Designing a minibinder for an AraC-type DNA-binding protein

Our target was an AraC-type DNA-binding protein from Azospirillaceae.

Target sequence: MSDLAFDNGGAIAPSPCPPHRGGLAPWQLRRVLRMMGNLAGDHGLADLARECGISVGHFSRAFKQSAGMPPHQWLLERRVAQARHLLATSPSPIAEIAQQCGFADQSHLTRVFERITGTTPGRWRRQLPGVVPENEQPPVG

Starting binder sequence: MSPAKRRRLERLLREAERVAKAGGPDMFERLDRIFEQIIELAEGDPEADAALAEHHKAIIRLA

A model of the two together, with the target as the first chain:
Amino acid sequence: MSDLAFDNGGAIAPSPCPPHRGGLAPWQLRRVLRMMGNLAGDHGLADLARECGISVGHFSRAFKQSAGMPPHQWLLERRVAQARHLLATSPSPIAEIAQQCGFADQSHLTRVFERITGTTPGRWRRQLPGVVPENEQPPVG
Amino acid sequence: MSPAKRRRLERLLREAERVAKAGGPDMFERLDRIFEQIIELAEGDPEADAALAEHHKAIIRLA
Repeated sequence: MSDLAFDNGGAIAPSPCPPHRGGLAPWQLRRVLRMMGNLAGDHGLADLARECGISVGHFSRAFKQSAGMPPHQWLLERRVAQARHLLATSPSPIAEIAQQCGFADQSHLTRVFERITGTTPGRWRRQLPGVVPENEQPPVG
Repeated sequence: MSPAKRRRLERLLREAERVAKAGGPDMFERLDRIFEQIIELAEGDPEADAALAEHHKAIIRLA
């Protein structure tokens, strides 16, 4: 039968694992990822599970199967990814970026950012090409 | 939900809070293992399922 995708949970083919597969259906994953992409909104597990028509526990397990990590980790990593984007594309203060990405405050962003990336938002921004840290780039003139 | 299940659920949620507050290099791995136990405990139990959902927001904020 068609169970090649079963051999590796990350090697996605459309076929499910054994008859009771633990992942989200494609429409469920698509909807959830769209909701989680709205990082300023604090979408709780209840909201995500409700959109999928399943319990919170079932959603959490199915999401981990489909995304390769639990929902809380995915969300925090997504917020950090958006923070990196904003650090690179705008001069906004780090505290403002934290708020835009759904972090409680700058300290929360810094803690999570460092845990995920190994550095702080300020240090990371200072190292970007095209961003001019006052004390680290030679003056052009 | 039985009183014994409620007590076990509360213990697991407090442990998850401690792990999130402490952080550390294995925080996500430890949280994952704790949440797997909570998810299993909450199967077929709407009250426990709701408690999992509510507490998850707190964990995200604490981490």

Every structure and every verdict on binding here came from computer prediction, not from measurement.

We began with D49E, and predicted affinity fell steeply. The binder's D49, in helix 3, had rested against target S55 and V56 and hydrogen bonded to the backbone of V56 and G57. With glutamate, the complex could not be modelled reliably. The charge was the same, so the extra methylene probably made the side chain a poorer fit for those backbone groups.

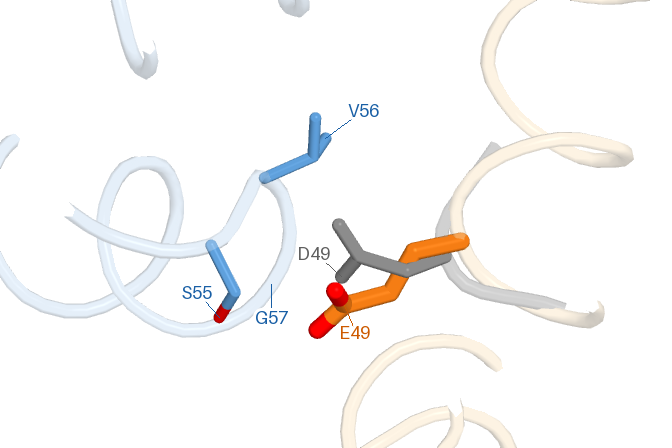
D49E overlaid on the parent's pose beside S55, V56 and G57, with the old side chain gray, the new one orange and target residues blue. Only one of the repeated predictions is pictured each time, with dashes for its possible hydrogen bonds; the text counts only contacts that most of the models share.

Round two tried D49S, which was predicted to bind far worse. Again no dependable binding mode emerged. Serine can hydrogen bond, but it is shorter and uncharged. Taken together, these swaps suggested that the target backbone here suited both the reach and the charge of aspartate.

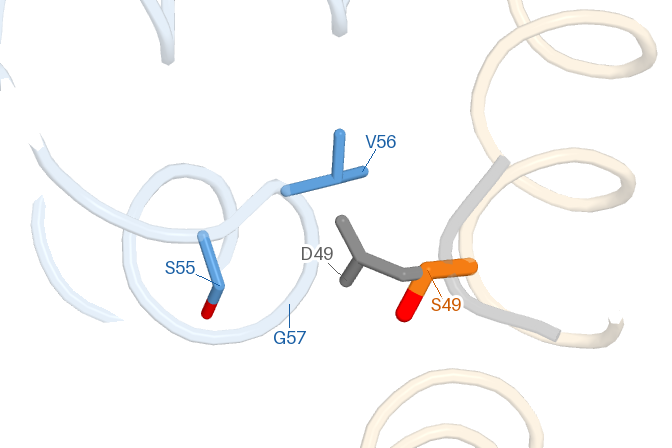
D49S next to target S55, V56 and G57.

Next came H56I, also in helix 3, and it was predicted to destabilize the complex severely. The binder's histidine had nestled against target L45, P71 and H72, hydrogen bonding to H72 as well. The variant's placement was uncertain. Isoleucine offers neither a flat ring nor a polar side chain, and either loss could have mattered.

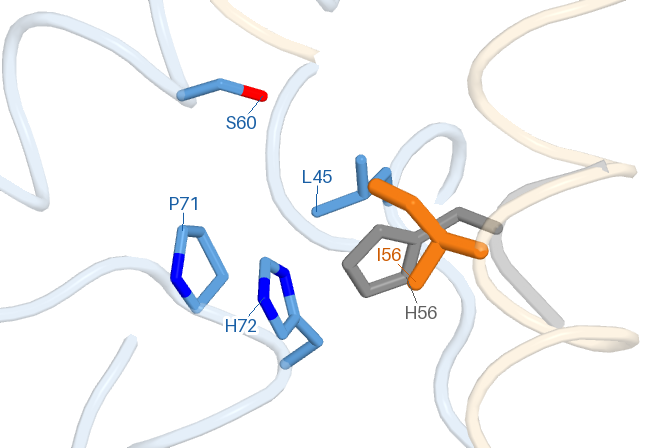
H56I superimposed on the parent's pose, with target L45, S60, P71 and H72.

In round four, F35L raised predicted affinity. The binder's F35, in helix 2, had leaned on target H72, whereas leucine only grazed it. A lighter contact does not explain a gain, though it did show that the ring was dispensable in this setting. This variant became the parent sequence.

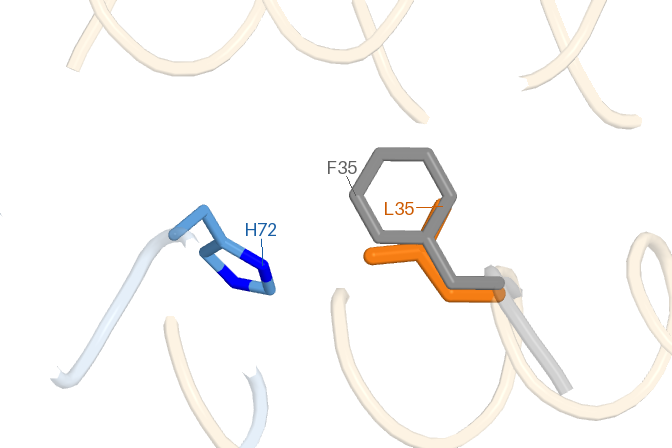
F35L alongside target H72.

Round five paired E40D with H55T, and the pair was predicted to stabilize the complex. In the binder's helix 2, E40 had hardly reached target R61, but D40 formed a salt bridge with it. Position 55 made no lasting target contact before or after, and binder I39 lost its contact with target S60. The shorter acid may have met the arginine at a better angle, but we could not divide the credit. Both swaps were carried forward.

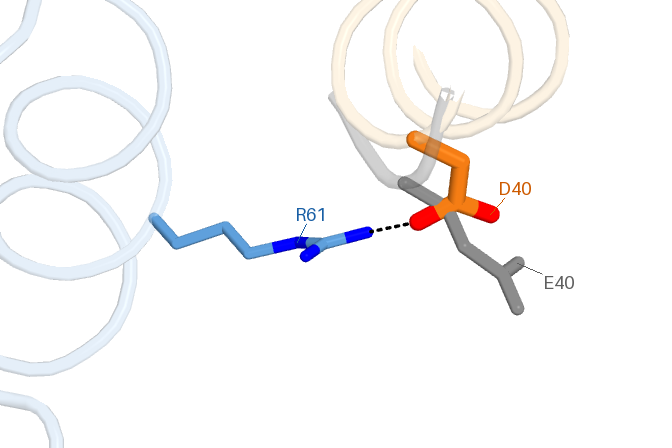
E40D and target R61.

Then D32E, I59V and I60K went in together, and the result was predicted to bind much worse. On the binder, D32 had formed a salt bridge with target K64 and touched P70, I59 had contacted H72, and I60 had lain against H72 and L75. No trustworthy arrangement remained. A lysine charge on that largely nonpolar patch was a plausible cause, though the other swaps could have contributed.

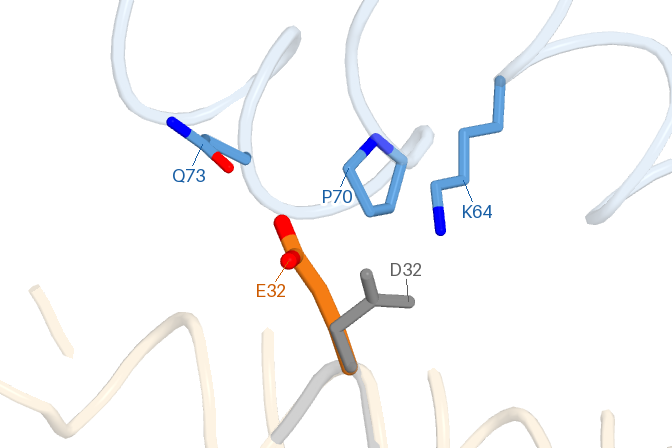
D32E placed on the parent's pose near target K64, P70 and Q73.

Round seven combined L13E, K21L and L35F, and predicted affinity rose. The restored phenylalanine sat against target H72 again, while binder I59 lost that contact. In helix 1, position 13 stayed clear of the target, and L21 now brushed target R115, perhaps more comfortably than a like-charged lysine could. Since leucine had earlier been favored at 35, we could not assume the ring earned this gain. All three swaps entered the parent sequence.

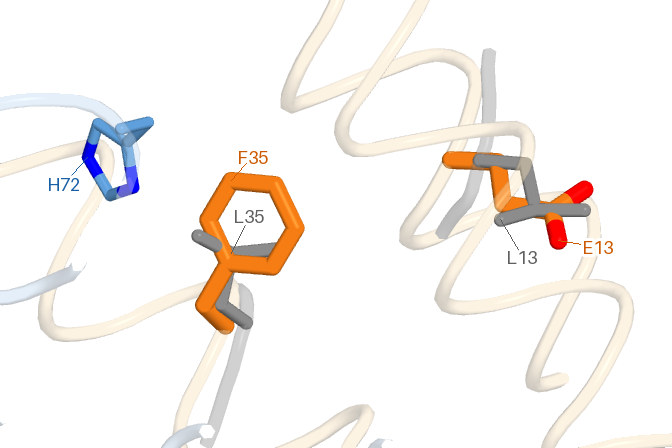
L35F and L13E, with target H72.

R33E, in round eight, left predicted affinity essentially unchanged. Neither arginine nor glutamate at this helix 2 position engaged the target, which probably explained why a full charge reversal mattered so little. We kept the parent sequence.

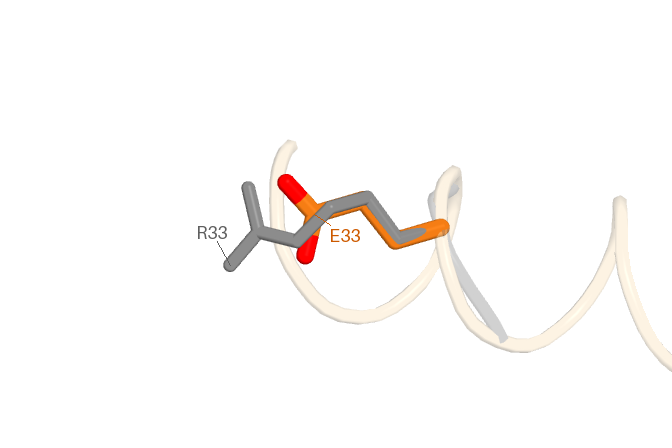
R33E, with no target residue near enough to draw.

Round nine tried E15R, R33E and I59V, and the variant was predicted to bind about as well as the parent sequence. None of these binder positions, one in each helix, held a persistent target contact before or after. The swaps were not retained.

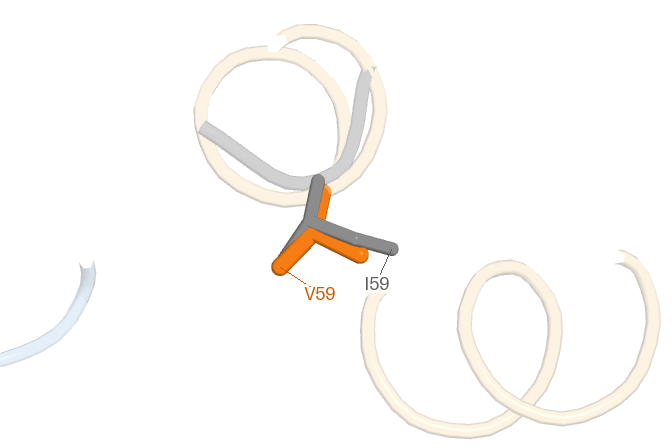
I59V, with no target residue in drawing range.

With S2P in round ten, the predicted stability of the complex stayed level. Proline restricts the backbone, but this position lay in the binder's N-terminal loop, and neither residue engaged the target. The parent sequence stood.

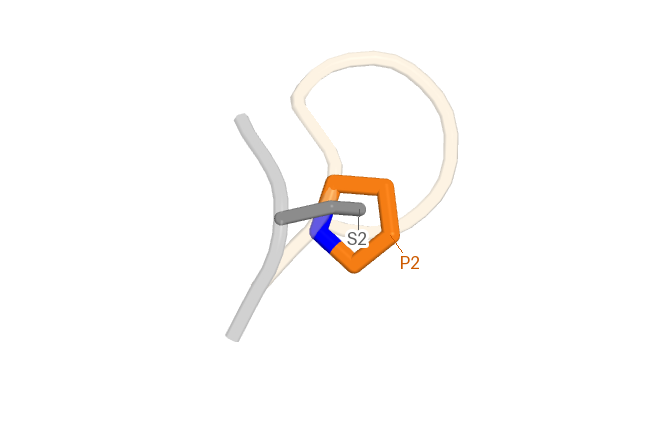
S2P, with no target residue close by to show.

Round eleven brought L31E and D49E, and predicted affinity fell. The binder's L31, in helix 2, had pressed against target H72, which glutamate only skimmed. E49 kept the contact with target V56 and the hydrogen bond to the G57 backbone, but gave up S55 and the bond to the V56 backbone. Elsewhere, binder A20, F28 and A53 lost their links to target R115, H72 and V56 respectively, while I59 regained H72. So glutamate at 49 could be accommodated in this background, but it reproduced only part of what aspartate did. Either swap could have caused the decline.

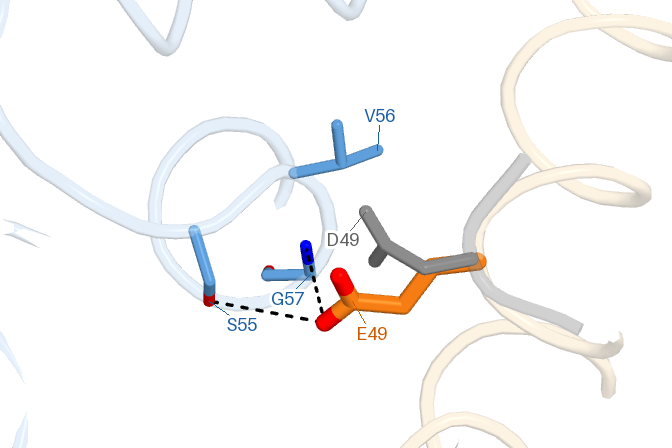
D49E beside target S55, V56 and G57.

In round twelve, M27W, F28Y and I60W were predicted to destabilize the complex greatly. The binder's M27 had rested on target R115, F28 on H72, Q73, L76 and I116, and I60 on H72, L75 and L76. The variant found no convincing way to dock. Every swap added bulk at an existing contact, so crowding seemed likely, though we could not blame any one residue.

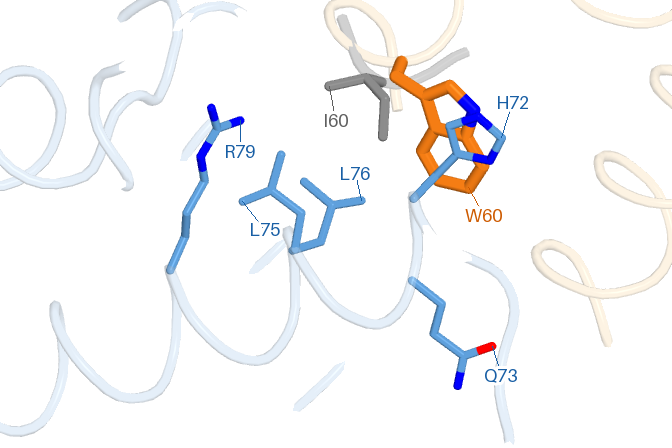
I60W among target H72, Q73, L75, L76 and R79.

Round thirteen, with F28L, E36Q and I60N, sent predicted affinity sharply down. The model gave no reliable placement, so we could reason only from the old contacts. Leucine removed the binder's broad ring at 28, glutamine removed the charge that paired E36 with target R61 and K64, and asparagine put a polar group where I60 had met target L75 and L76. Position 60 had now been charged, enlarged and made polar, always with a large predicted loss, but never on its own.

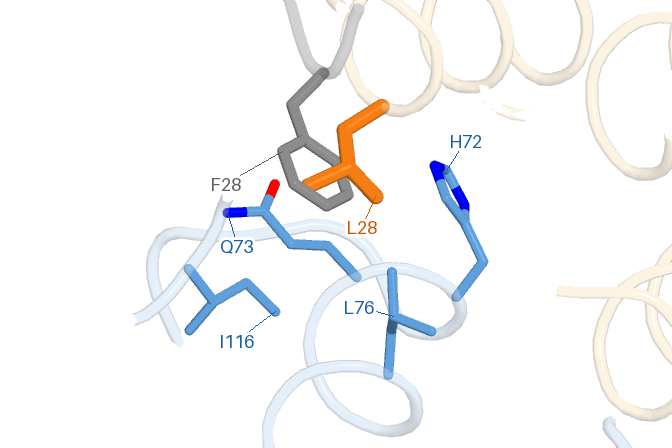
F28L facing target H72, Q73, L76 and I116.

Round fourteen made the single swap L31N, which was predicted to bind far worse. Asparagine scarcely met target H72, where leucine had fitted snugly. The effects reached helix 3: binder D49 lost target S55 and its hydrogen bond to the V56 backbone, and A53 lost V56. New contacts, from binder H56 to the target's H43 backbone and from I59 to H72, did not compensate. As with glutamate earlier, a polar residue at 31 accompanied distant losses, suggesting that leucine helped seat the whole binder.

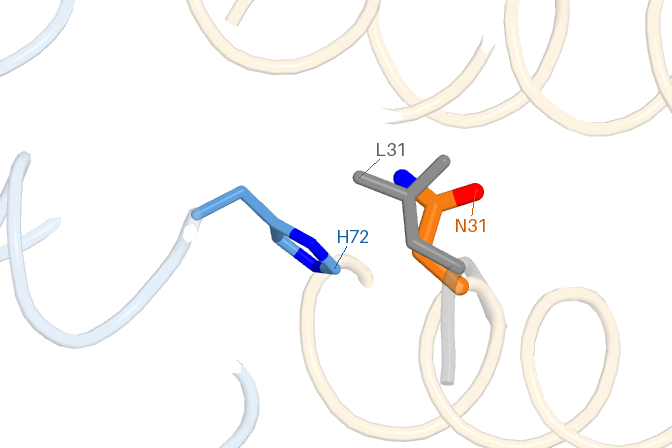
L31N near target H72.

In round fifteen, L21K and T55H restored two starting residues, and predicted affinity dropped. Binder position 21 lost its glancing touch on target R115, while 55 stayed out of contact either way. Such small differences did not readily explain the result. At least one of L21 and T55 appeared useful, possibly through the binder's own fold.

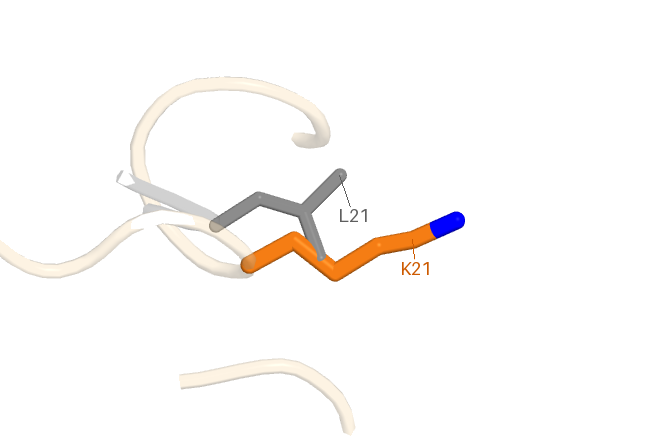
L21K, with no target residue close enough to appear.

Round sixteen introduced A20N, L31K and E36K, and predicted affinity plunged. The binder's A20 had hydrogen bonded through its backbone to target R115, L31 had covered H72, and E36 had paired with R61 and K64. The variant's binding mode was unresolved. Lysine at 36 would have faced like charges, and lysine at 31 again removed a nonpolar contact, but neither effect was isolated.

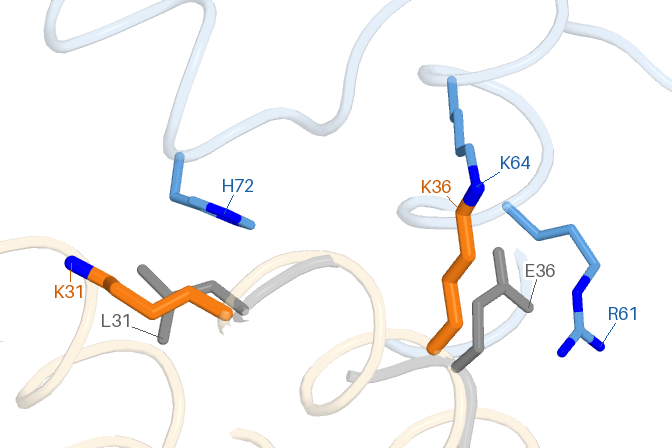
E36K and L31K laid over the parent's pose, with target R61, K64 and H72.

The best design overall was the one from round seven. It carried L13E, K21L, E40D and H55T, with position 35 back at phenylalanine. It had a confidently modelled interface and was predicted to bind far better than the starting sequence.

Final binder sequence: MSPAKRRRLERLEREAERVALAGGPDMFERLDRIFEQIIDLAEGDPEADAALAETHKAIIRLA

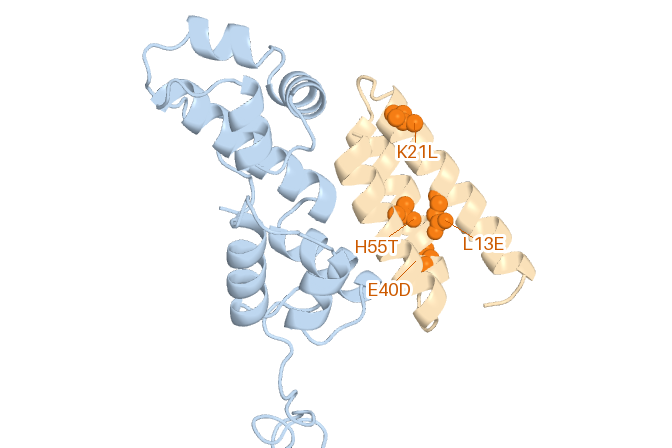
The final complex, with the target pale blue, the binder pale orange and side chains that differ from the start as orange spheres.

So what did this target want? In the binder's helix 3, the predictions favored aspartate at 49 against the backbone of target V56 and G57, and histidine at 56 beside target L45, P71 and H72. They favored nonpolar side chains around target H72 and L76: leucine at binder position 31 and, on evidence from combined swaps only, phenylalanine at 28 and isoleucine at 60. Position 35 accepted leucine or phenylalanine. Acids at binder positions 32, 36 and 40 complemented target K64 and R61, while M27 and the backbone of A20 and the binder's C-terminal end engaged target R115, R111 and H108.

The predictions argued against lengthening or shortening D49, putting isoleucine at 56, or making position 31 polar. More tentatively, they disfavored extra bulk at 27, 28 and 60, a polar residue at 60, and loss of the negative charge at 36. Binder positions 2, 15, 33 and 59 tolerated change in the improved design, but lying outside the interface was no guarantee of freedom, since the predictions preferred L21 and T55 as a pair.